The target is a bacterial Coenzyme Q-binding protein COQ10 START domain-containing protein, possibly a single domain of it.

Target sequence: MKLYRLERSQPLPISVELAWSFFSDPRNLSEITPPGLGLRVTSDLPDRMHEGMIISYRLHPLFGVRLSWVTEITHVDEPTAFVDEQRFGPYRFWHHLHTFTSVDEGVEVRDLVSYGLPFGPVGRVCHGALVRSNLDRIFDFRGKILEDRFGRSGPAQDERR

The starting design is a 77-residue minibinder: GNEGYYESPFDFLAHMFGMFAAQYGIPVDIYRDEDTGKYVFYFRDEDKIYEFSDVEEMAKKMTKRLKEKIDEKLRNQ

Predicted structure:
Amino acid sequence: MKLYRLERSQPLPISVELAWSFFSDPRNLSEITPPGLGLRVTSDLPDRMHEGMIISYRLHPLFGVRLSWVTEITHVDEPTAFVDEQRFGPYRFWHHLHTFTSVDEGVEVRDLVSYGLPFGPVGRVCHGALVRSNLDRIFDFRGKILEDRFGRSGPAQDERR
Amino acid sequence: GNEGYYESPFDFLAHMFGMFAAQYGIPVDIYRDEDTGKYVFYFRDEDKIYEFSDVEEMAKKMTKRLKEKIDEKLRNQ
């Protein structure tokens, strides 16, 4: 299985504790996901994230195909890290490490996604031009919404980062 | 693993292409013709039909075509 990686890092001018409370609550996921995906959490959720927690989602793009996704939270190190892994969904493999590191001017939010596509050569053909490009757009949107919600860490982000 | 989410390579591609097209408002019908066994993409905005006998060829050409249409939508927003 070909394993791909997507890594993003974004400083935000908030505490690690505020970042944890926002990102560890799946109810906030739809706010930072492009609305065209029609993402909706469909499972009952506990008040606090814990290991073994199961989260079900439905994606229903406006004129299109419905998608079900089941995630398990497999690791929790509050307030600095958690991992979500696909248990049932469109990827052959999905592992998403979230980390939150205190820095001088706030928090460094990092995402490391390791993923694999089904059906070998067929999956590889659509990866770069479609799957990876779409994942990049999803995380670009997320980054923009987070800046709009929480502000920019100073100095302002620019091309040198 | 994730055995059984998709039954075939075509099912995976049809689902992924359909999902991506819908996300950007690209009207496409994706199906397998029951009489010929061919894989069909019909883009209603182009009034154009793409047909394939080979699923890997379909994956290559339709990935390219859909990427082009998505990029065009993003430039024209």
């Amino acid at each position: 299985m070909k394993l791909y990686r997507l890594e993003r890092s974004q400083p935000l001018p908030i505490s690690v504790e505020l970042a944890w409370s926002f990102f560890s609550d799946p109810r906030n996921l739809s706010e930072i996901t492009p609305p065209g995906l029609g993402l909706r959490v469909t499972s009952d959720l506990p008040d606090r994230m814990h290991e073994g927690m199961i989260i079900s989602y439905r994606l229903h793009p406006l004129f299109g195909v419905r998608l079900s996704w089941v995630t398990e939270i497999t690791h929790v190190d509050e307030p600095t890290a958690f991992v979500d892994e696909q248990r049932f969904g469109p990827y052959r493999f999905w592992h998403h490490l979230h980390t939150f590191t205190s820095v001088d001017e706030g928090v460094e939010v990092r995402d490391l996604v390791s993923y694999g596509l089904p059906f070998g050569p067929v999956g590889r053909v659509c990866h770069g031009a479609l799957v990876r490009s779409n994942l990049d757009r999803i995380f670009d949107f997320r980054g923009k919404i987070l800046e709009d919600r929480f502000g920019r860490s100073g100095p302002a982000q620019d091309e040198r980062r | 693993g994730n055995e059984g989410y998709y039954e075939s390579p075509f099912d995976f591609l049809a689902h992924m292409f359909g999902m991506f097209a819908a996300q950007y408002g690209i009207p496409v019908d994706i199906y397998r013709d029951e009489d010929t066994g061919k894989y069909v993409f019909y883009f209603r905005d182009e009034d154009k039909i793409y047909e394939f006998s080979d699923v890997e060829e379909m994956a290559k050409k339709m990935t390219k075509r859909l990427k082009e249409k998505i990029d065009e939508k993003l430039r024209n927003q």

The site spans helices, strands and loops of the target. It includes a nonpolar stretch (Pro118, Phe119, Val122, Cys126 and Leu130), accessible backbone around Ser68 and Gly89 to Arg92, and a mixed patch where Pro34, Leu37 and Ile138 meet Asn134 and Arg137. The binder faces it with an N-terminal loop and two helices.

All structures and binding outcomes here are computed predictions, not measurements. Each mutant is made from, and compared with, the best design so far, called the parent sequence.

## N2P

Could you tell me whether N2P tends to improve or spoil binding?

Prediction: It seems to do neither. In the binder's N-terminal loop, Asn2 hydrogen-bonds to the backbone of target Gly89 and Tyr91. Proline cannot donate a hydrogen bond and finds no lasting contact, which suggests that these bonds contribute little. The starting design remains the parent sequence.

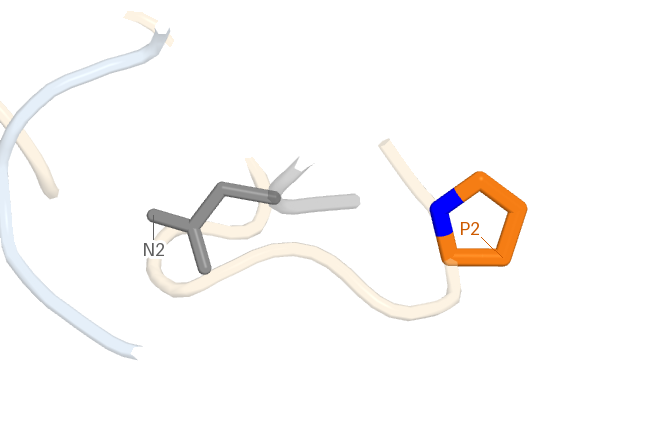
N2P, with the old binder laid onto the new pose and no target residue near enough to draw; close-ups show old side chains in gray, new ones in orange and target residues in blue. In every panel, a dashed line is a polar contact in that particular model; a bond that most other predictions lack is treated as absent in the text.

## N2F/Y5F

What happens to binding in the N2F/Y5F mutant?

Prediction: It likely goes down. Binder Tyr5 lies against target Leu67, Phe88, Gly89 and Pro90 and hydrogen-bonds to the backbone of Ser68. Neither new phenylalanine holds on to the target. Since position 2 tolerates proline, the missing tyrosine hydroxyl is the likelier cause, though it is not tested alone.

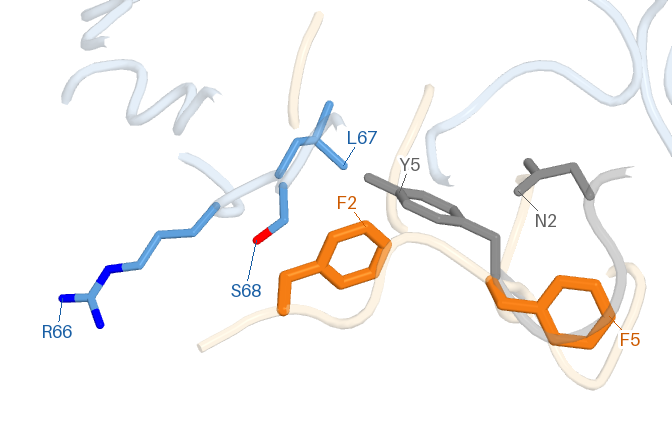
N2F/Y5F near target Arg66, Leu67 and Ser68, with the old binder laid onto the new pose.

## F12L/E56F

What does F12L/E56F do to affinity for the target?

Prediction: It lowers it sharply. Phe12, in the binder's first helix, nestles among target Pro118, Phe119, Val122 and Cys126, while Glu56, in its second helix, only grazes the target. The mutant cannot be placed reliably. Leucine may be too small to replace the ring, but either substitution could be responsible.

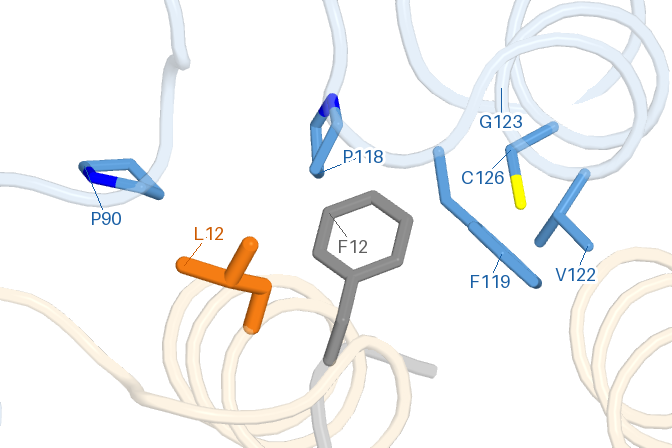
F12L among target Pro118, Phe119, Val122 and Cys126.

## L13R/K60A

A quick check on L13R/K60A: gain, loss, or wash?

Prediction: A large loss. Binder Leu13 rests on target Val122, and binder Lys60 on target Val125. With both replaced, no dependable binding arrangement emerges. Arginine's charge plausibly suits this nonpolar surface poorly, although shortening the lysine may also matter.

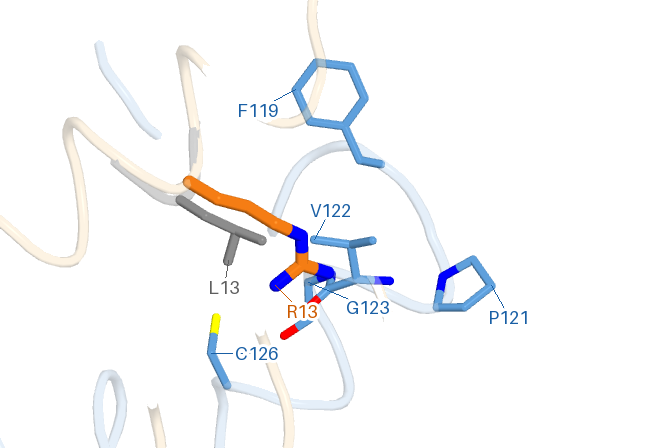
L13R near target Phe119, Val122 and Cys126, with the mutant laid onto the earlier design's pose.

## E56M/D71K

Would the binder bind better or worse after E56M/D71K?

Prediction: Neither, it should be similar. In the binder's second helix, Met56 settles against target Pro121, Val122 and Val125, while D71K removes a salt bridge to target Arg137. The effects may cancel, or both may be minor. The parent sequence stays the same.

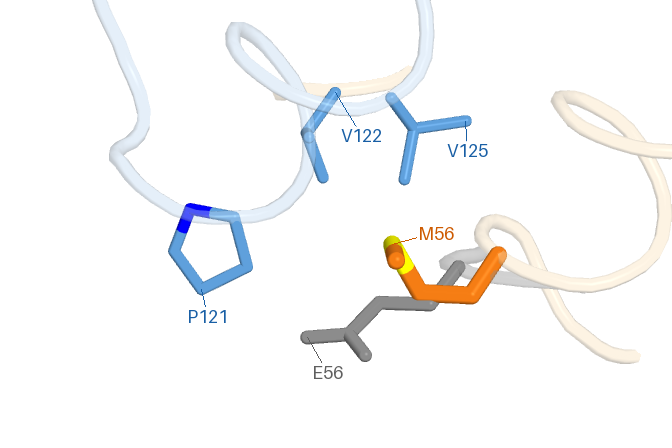
E56M beside target Pro121, Val122 and Val125.

## F12K/L66F

Does F12K/L66F tend to improve or spoil binding?

Prediction: It tends to spoil it. The binder shifts, and its Lys12 bonds to the backbone of target Gly89 and Tyr91, giving up the ring's contacts with Phe119, Val122 and Cys126. Binder Phe66 only brushes target Leu130, where leucine sat snugly. The new polar bonds apparently do not repay the lost nonpolar packing.

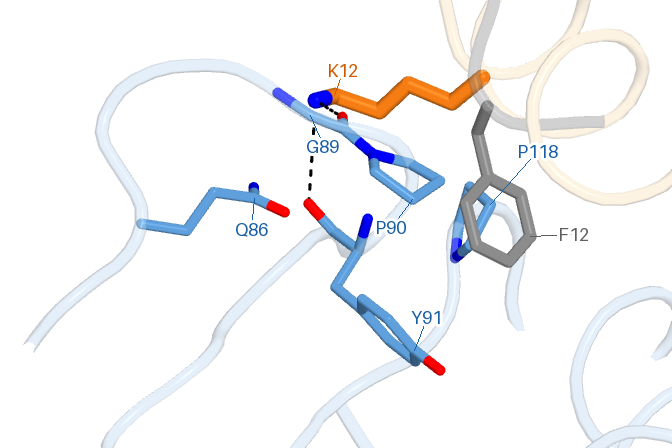
F12K near target Gly89, Pro90, Tyr91 and Pro118, with the old binder laid onto the new pose.

## Q23L

What happens to binding with Q23L?

Prediction: It likely goes up. Gln23, in the binder's first helix, touches target Leu37 and hydrogen-bonds to Asn134. Leucine gives up that bond but fits against target Pro34, Leu37, Asn134, Arg137 and Ile138. Even polar residues offer carbon surfaces, so this patch probably rewards a compact nonpolar side chain more than a hydrogen bond. Q23L enters the parent sequence.

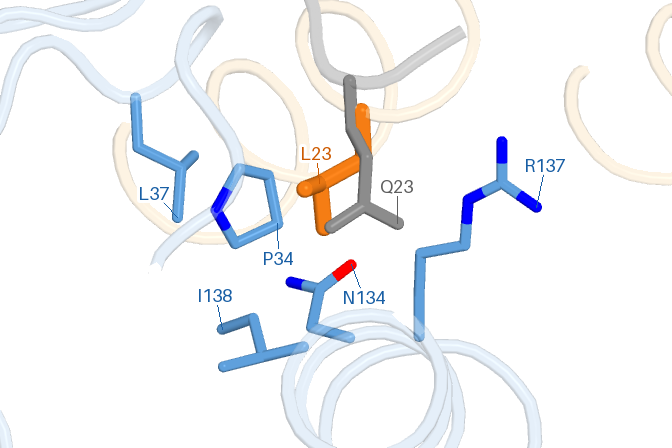
Q23L among target Pro34, Leu37, Asn134, Arg137 and Ile138, with the old binder laid onto the new pose.

## Y6A/F12T

Can you tell me what Y6A/F12T does to affinity?

Prediction: It lowers it greatly. Binder Tyr6 covers target Pro90, Pro118 and Phe119 and bonds to the Pro90 backbone, while binder Phe12 meets target Leu117, Pro118, Phe119 and Cys126. Without these rings, the binder's placement becomes uncertain. Two small side chains probably leave too much of this shared surface uncovered.

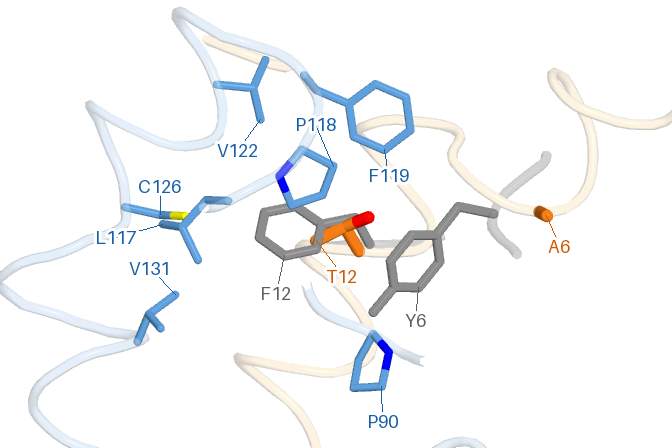
Y6A/F12T near target Pro90, Pro118, Phe119 and Cys126, with the mutant laid onto the earlier design's pose.

## Y6F/Y24F

Is Y6F/Y24F a gain, a loss, or a wash?

Prediction: A wash. Binder Phe6 loses the backbone bond but still lies on target Pro90 and Phe119. Binder Phe24 keeps the contact with target Arg137 and adds Ser133. Both hydroxyls appear dispensable when the rings remain. Neither substitution is carried forward.

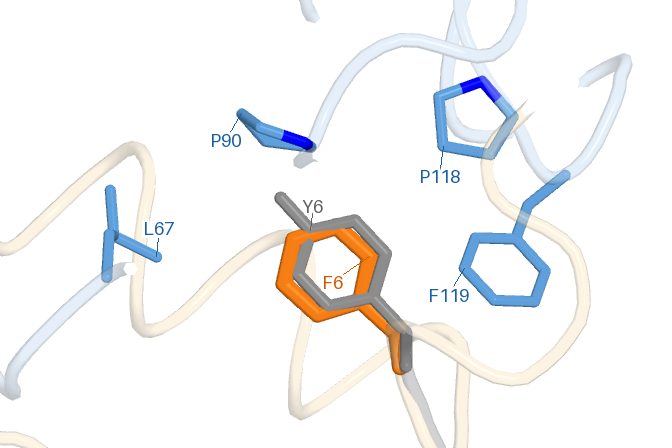
Y6F beside target Leu67, Pro90, Pro118 and Phe119.

## M19G

Would binding be better or worse after M19G?

Prediction: Much worse, apparently. Met19, in the binder's first helix, leans on target Asn134, whereas glycine makes only glancing contact with target Val65. Glycine both removes the side chain and tends to destabilize helices, and either effect could explain the drop.

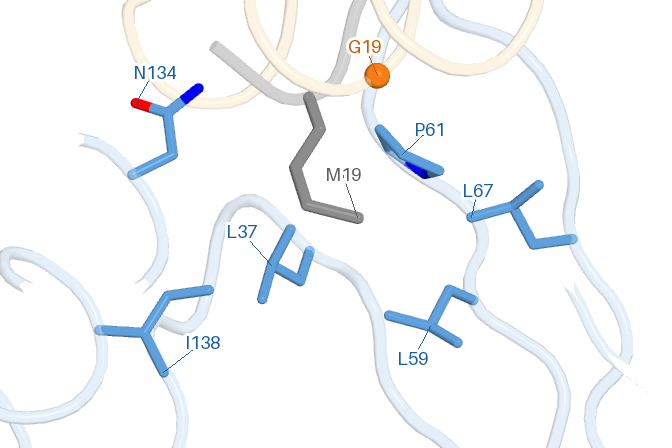
M19G near target Leu37, Pro61, Leu67 and Asn134.

## E7K/G18H

Would you expect E7K/G18H to improve or spoil binding?

Prediction: It tends to improve it. Binder Gly18 scarcely reaches target Pro61 and Gly64, while histidine rests against Gly64. Binder loop position 7 has no persistent contact as either glutamate or lysine. Elsewhere, binder Tyr24 gains a bond to the backbone of target Ser133. These changes do not reveal which substitution helps, and both join Q23L in the parent sequence.

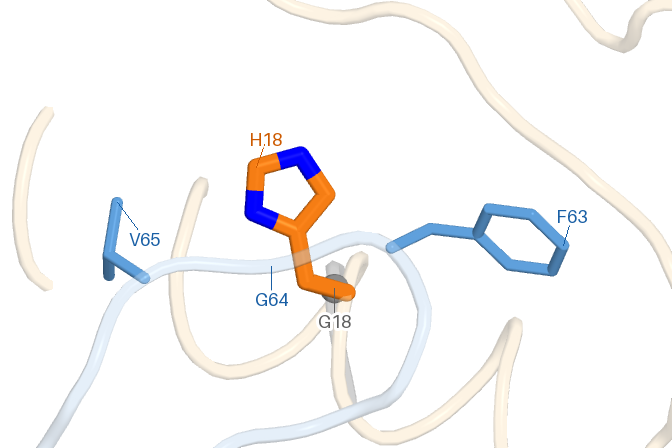
G18H beside target Phe63, Gly64 and Val65.

## F20Q

What happens to binding in the F20Q mutant?

Prediction: It likely rises. Phe20, in the binder's first helix, contacts target Leu130. Glutamine keeps that contact and adds hydrogen bonds to target Asn134 and the backbone of Ala129. Its amide can both donate and accept bonds, which seems to suit this polar border of the nonpolar stretch. F20Q is added to the parent sequence.

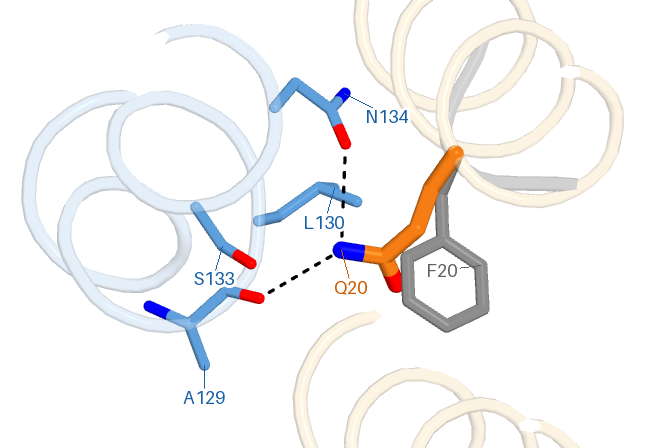
F20Q beside target Ala129, Leu130, Ser133 and Asn134.

## F12V

What does F12V do to affinity?

Prediction: It lowers it. Binder Val12 still touches target Pro118 and Phe119 but falls short of Leu117 and Cys126, which phenylalanine reaches. Because position 12 changes alone here, the result suggests that being nonpolar is not enough and that the ring's size and shape matter.

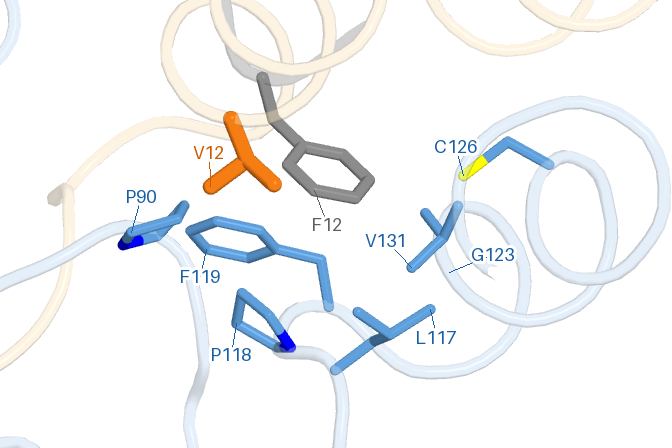
F12V among target Leu117, Pro118, Phe119 and Cys126.

## L23Y

A quick check on L23Y: gain, loss, or wash?

Prediction: A large loss. Binder Tyr23 retains leucine's contacts with target Pro34 and Arg137 but loses Leu37, Asn134 and Ile138. A long, flat ring with a polar tip probably cannot settle where branched leucine fits.

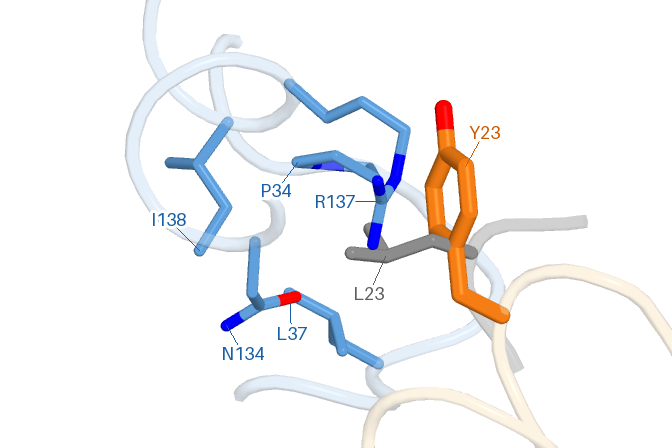
L23Y among target Pro34, Leu37, Asn134, Arg137 and Ile138.

## N2E/Q20W

Would the binder bind better or worse after N2E/Q20W?

Prediction: Far worse, apparently. Binder Trp20 spreads over target Ala129, Leu130, Ser133 and Asn134 without glutamine's hydrogen bonds. Binder Glu2 also lets go of the target segment from Gly89 to Arg92. Bulk at position 20 seems a poor replacement for polar bonding, although N2E may share the blame.

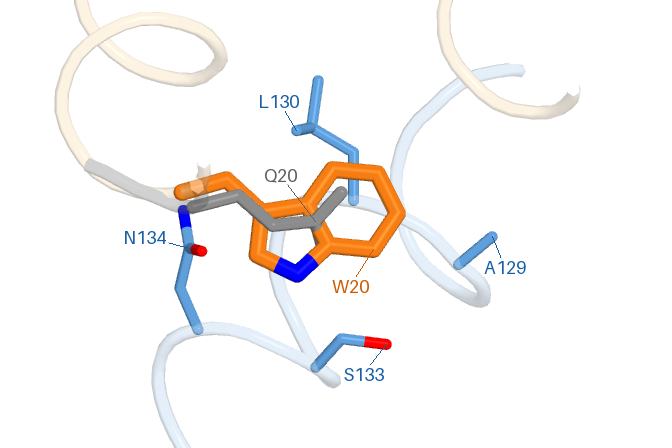
Q20W beside target Ala129, Leu130, Ser133 and Asn134.

## M16R

Could you tell me whether M16R tends to improve or spoil binding?

Prediction: It tends to spoil it badly. Met16, in the binder's first helix, presses against target Leu130 and Val131, and its backbone bonds to Asn134. The arginine mutant has no trustworthy position on the target, probably because burying a charge against those nonpolar side chains is costly.

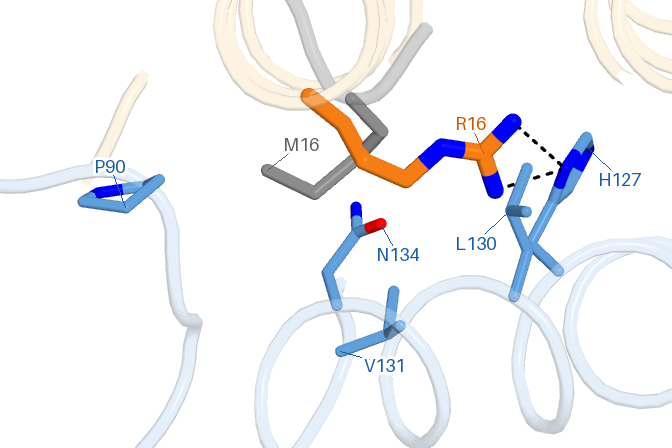
M16R near target Leu130, Val131 and Asn134.

## L13A/H18A

What becomes of binding with L13A/H18A?

Prediction: It likely stays put. Binder Leu13 sits on target Val122 and Cys126, whereas alanine only skims the surface. Binder Ala18 trades target Gly64 for Leu62 and Val65. Neither larger side chain seems essential, so the L13R/K60A result more likely reflects arginine or K60A than the absence of leucine. The parent sequence is retained.

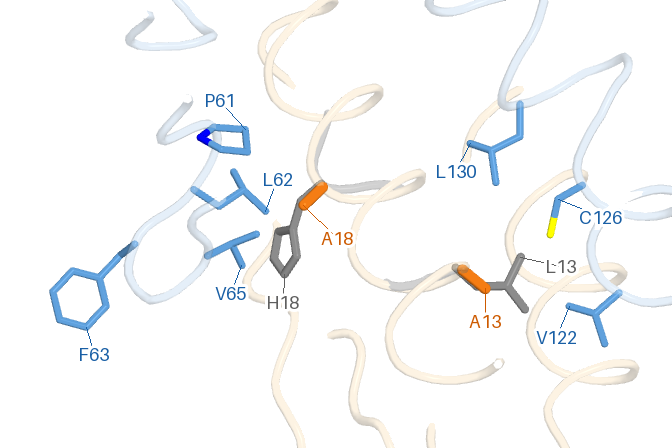
L13A/H18A near target Leu62, Val65, Val122 and Cys126.

## H18G

What does H18G do to affinity for the target?

Prediction: It leaves it about unchanged. Restoring glycine loosens the contact with target Gly64, while binder His15 picks up target Val65 and the backbone of Arg66. Binder His18 thus seems unnecessary in this background, and the contacts leave the earlier E7K/G18H gain unexplained. The parent sequence keeps histidine.

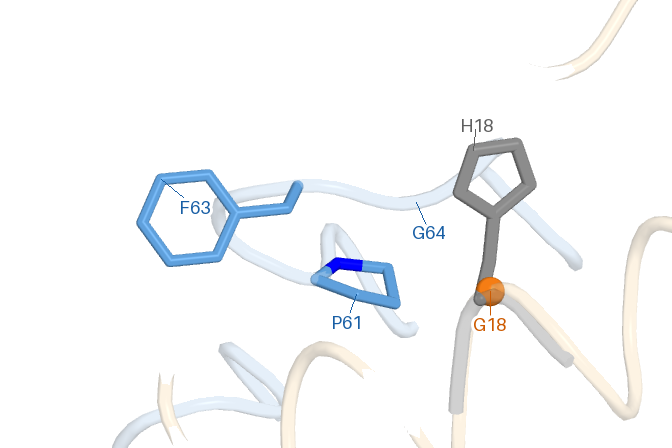
H18G beside target Pro61, Phe63 and Gly64.

## What the target wants

The best design overall carries E7K/G18H/F20Q/Q23L and is predicted to bind far better than the start, with a confidently modelled interface.

Final sequence: GNEGYYKSPFDFLAHMFHMQAALYGIPVDIYRDEDTGKYVFYFRDEDKIYEFSDVEEMAKKMTKRLKEKIDEKLRNQ

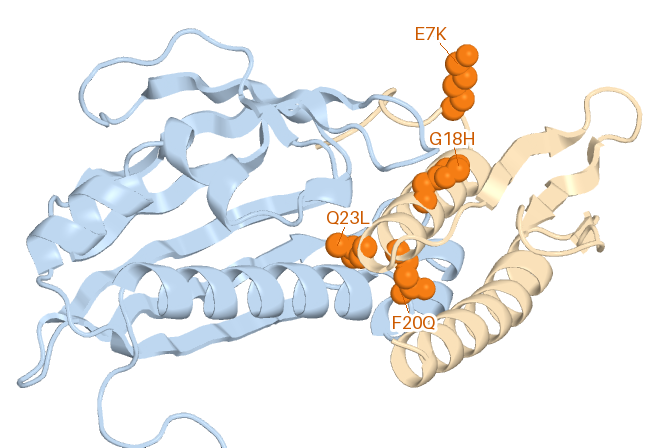
The whole final complex, with the target pale blue, the binder pale orange and the side chains changed by E7K/G18H/F20Q/Q23L as orange spheres.

The predictions favor an interface carried by the binder's first helix and N-terminal loop. Along the helix, they favor a phenylalanine ring at position 12 against target Pro118, Phe119 and Cys126, and flexible, nonpolar methionines at binder positions 16 and 19. Binder position 20 does best with glutamine, bonding to target Ala129 and Asn134, and position 23 with leucine, fitting among target Pro34, Leu37 and Ile138. In the binder's loop, they lean toward keeping Tyr5 and an aromatic ring at position 6, though that evidence comes from paired substitutions.

The binder appears to tolerate proline at position 2, alanine at 13, small residues at 18 and phenylalanine at 24. The predictions argue against smaller or charged residues at 12, arginine at 16 and possibly 13, glycine at 19, and bulky aromatic rings at 20 and 23.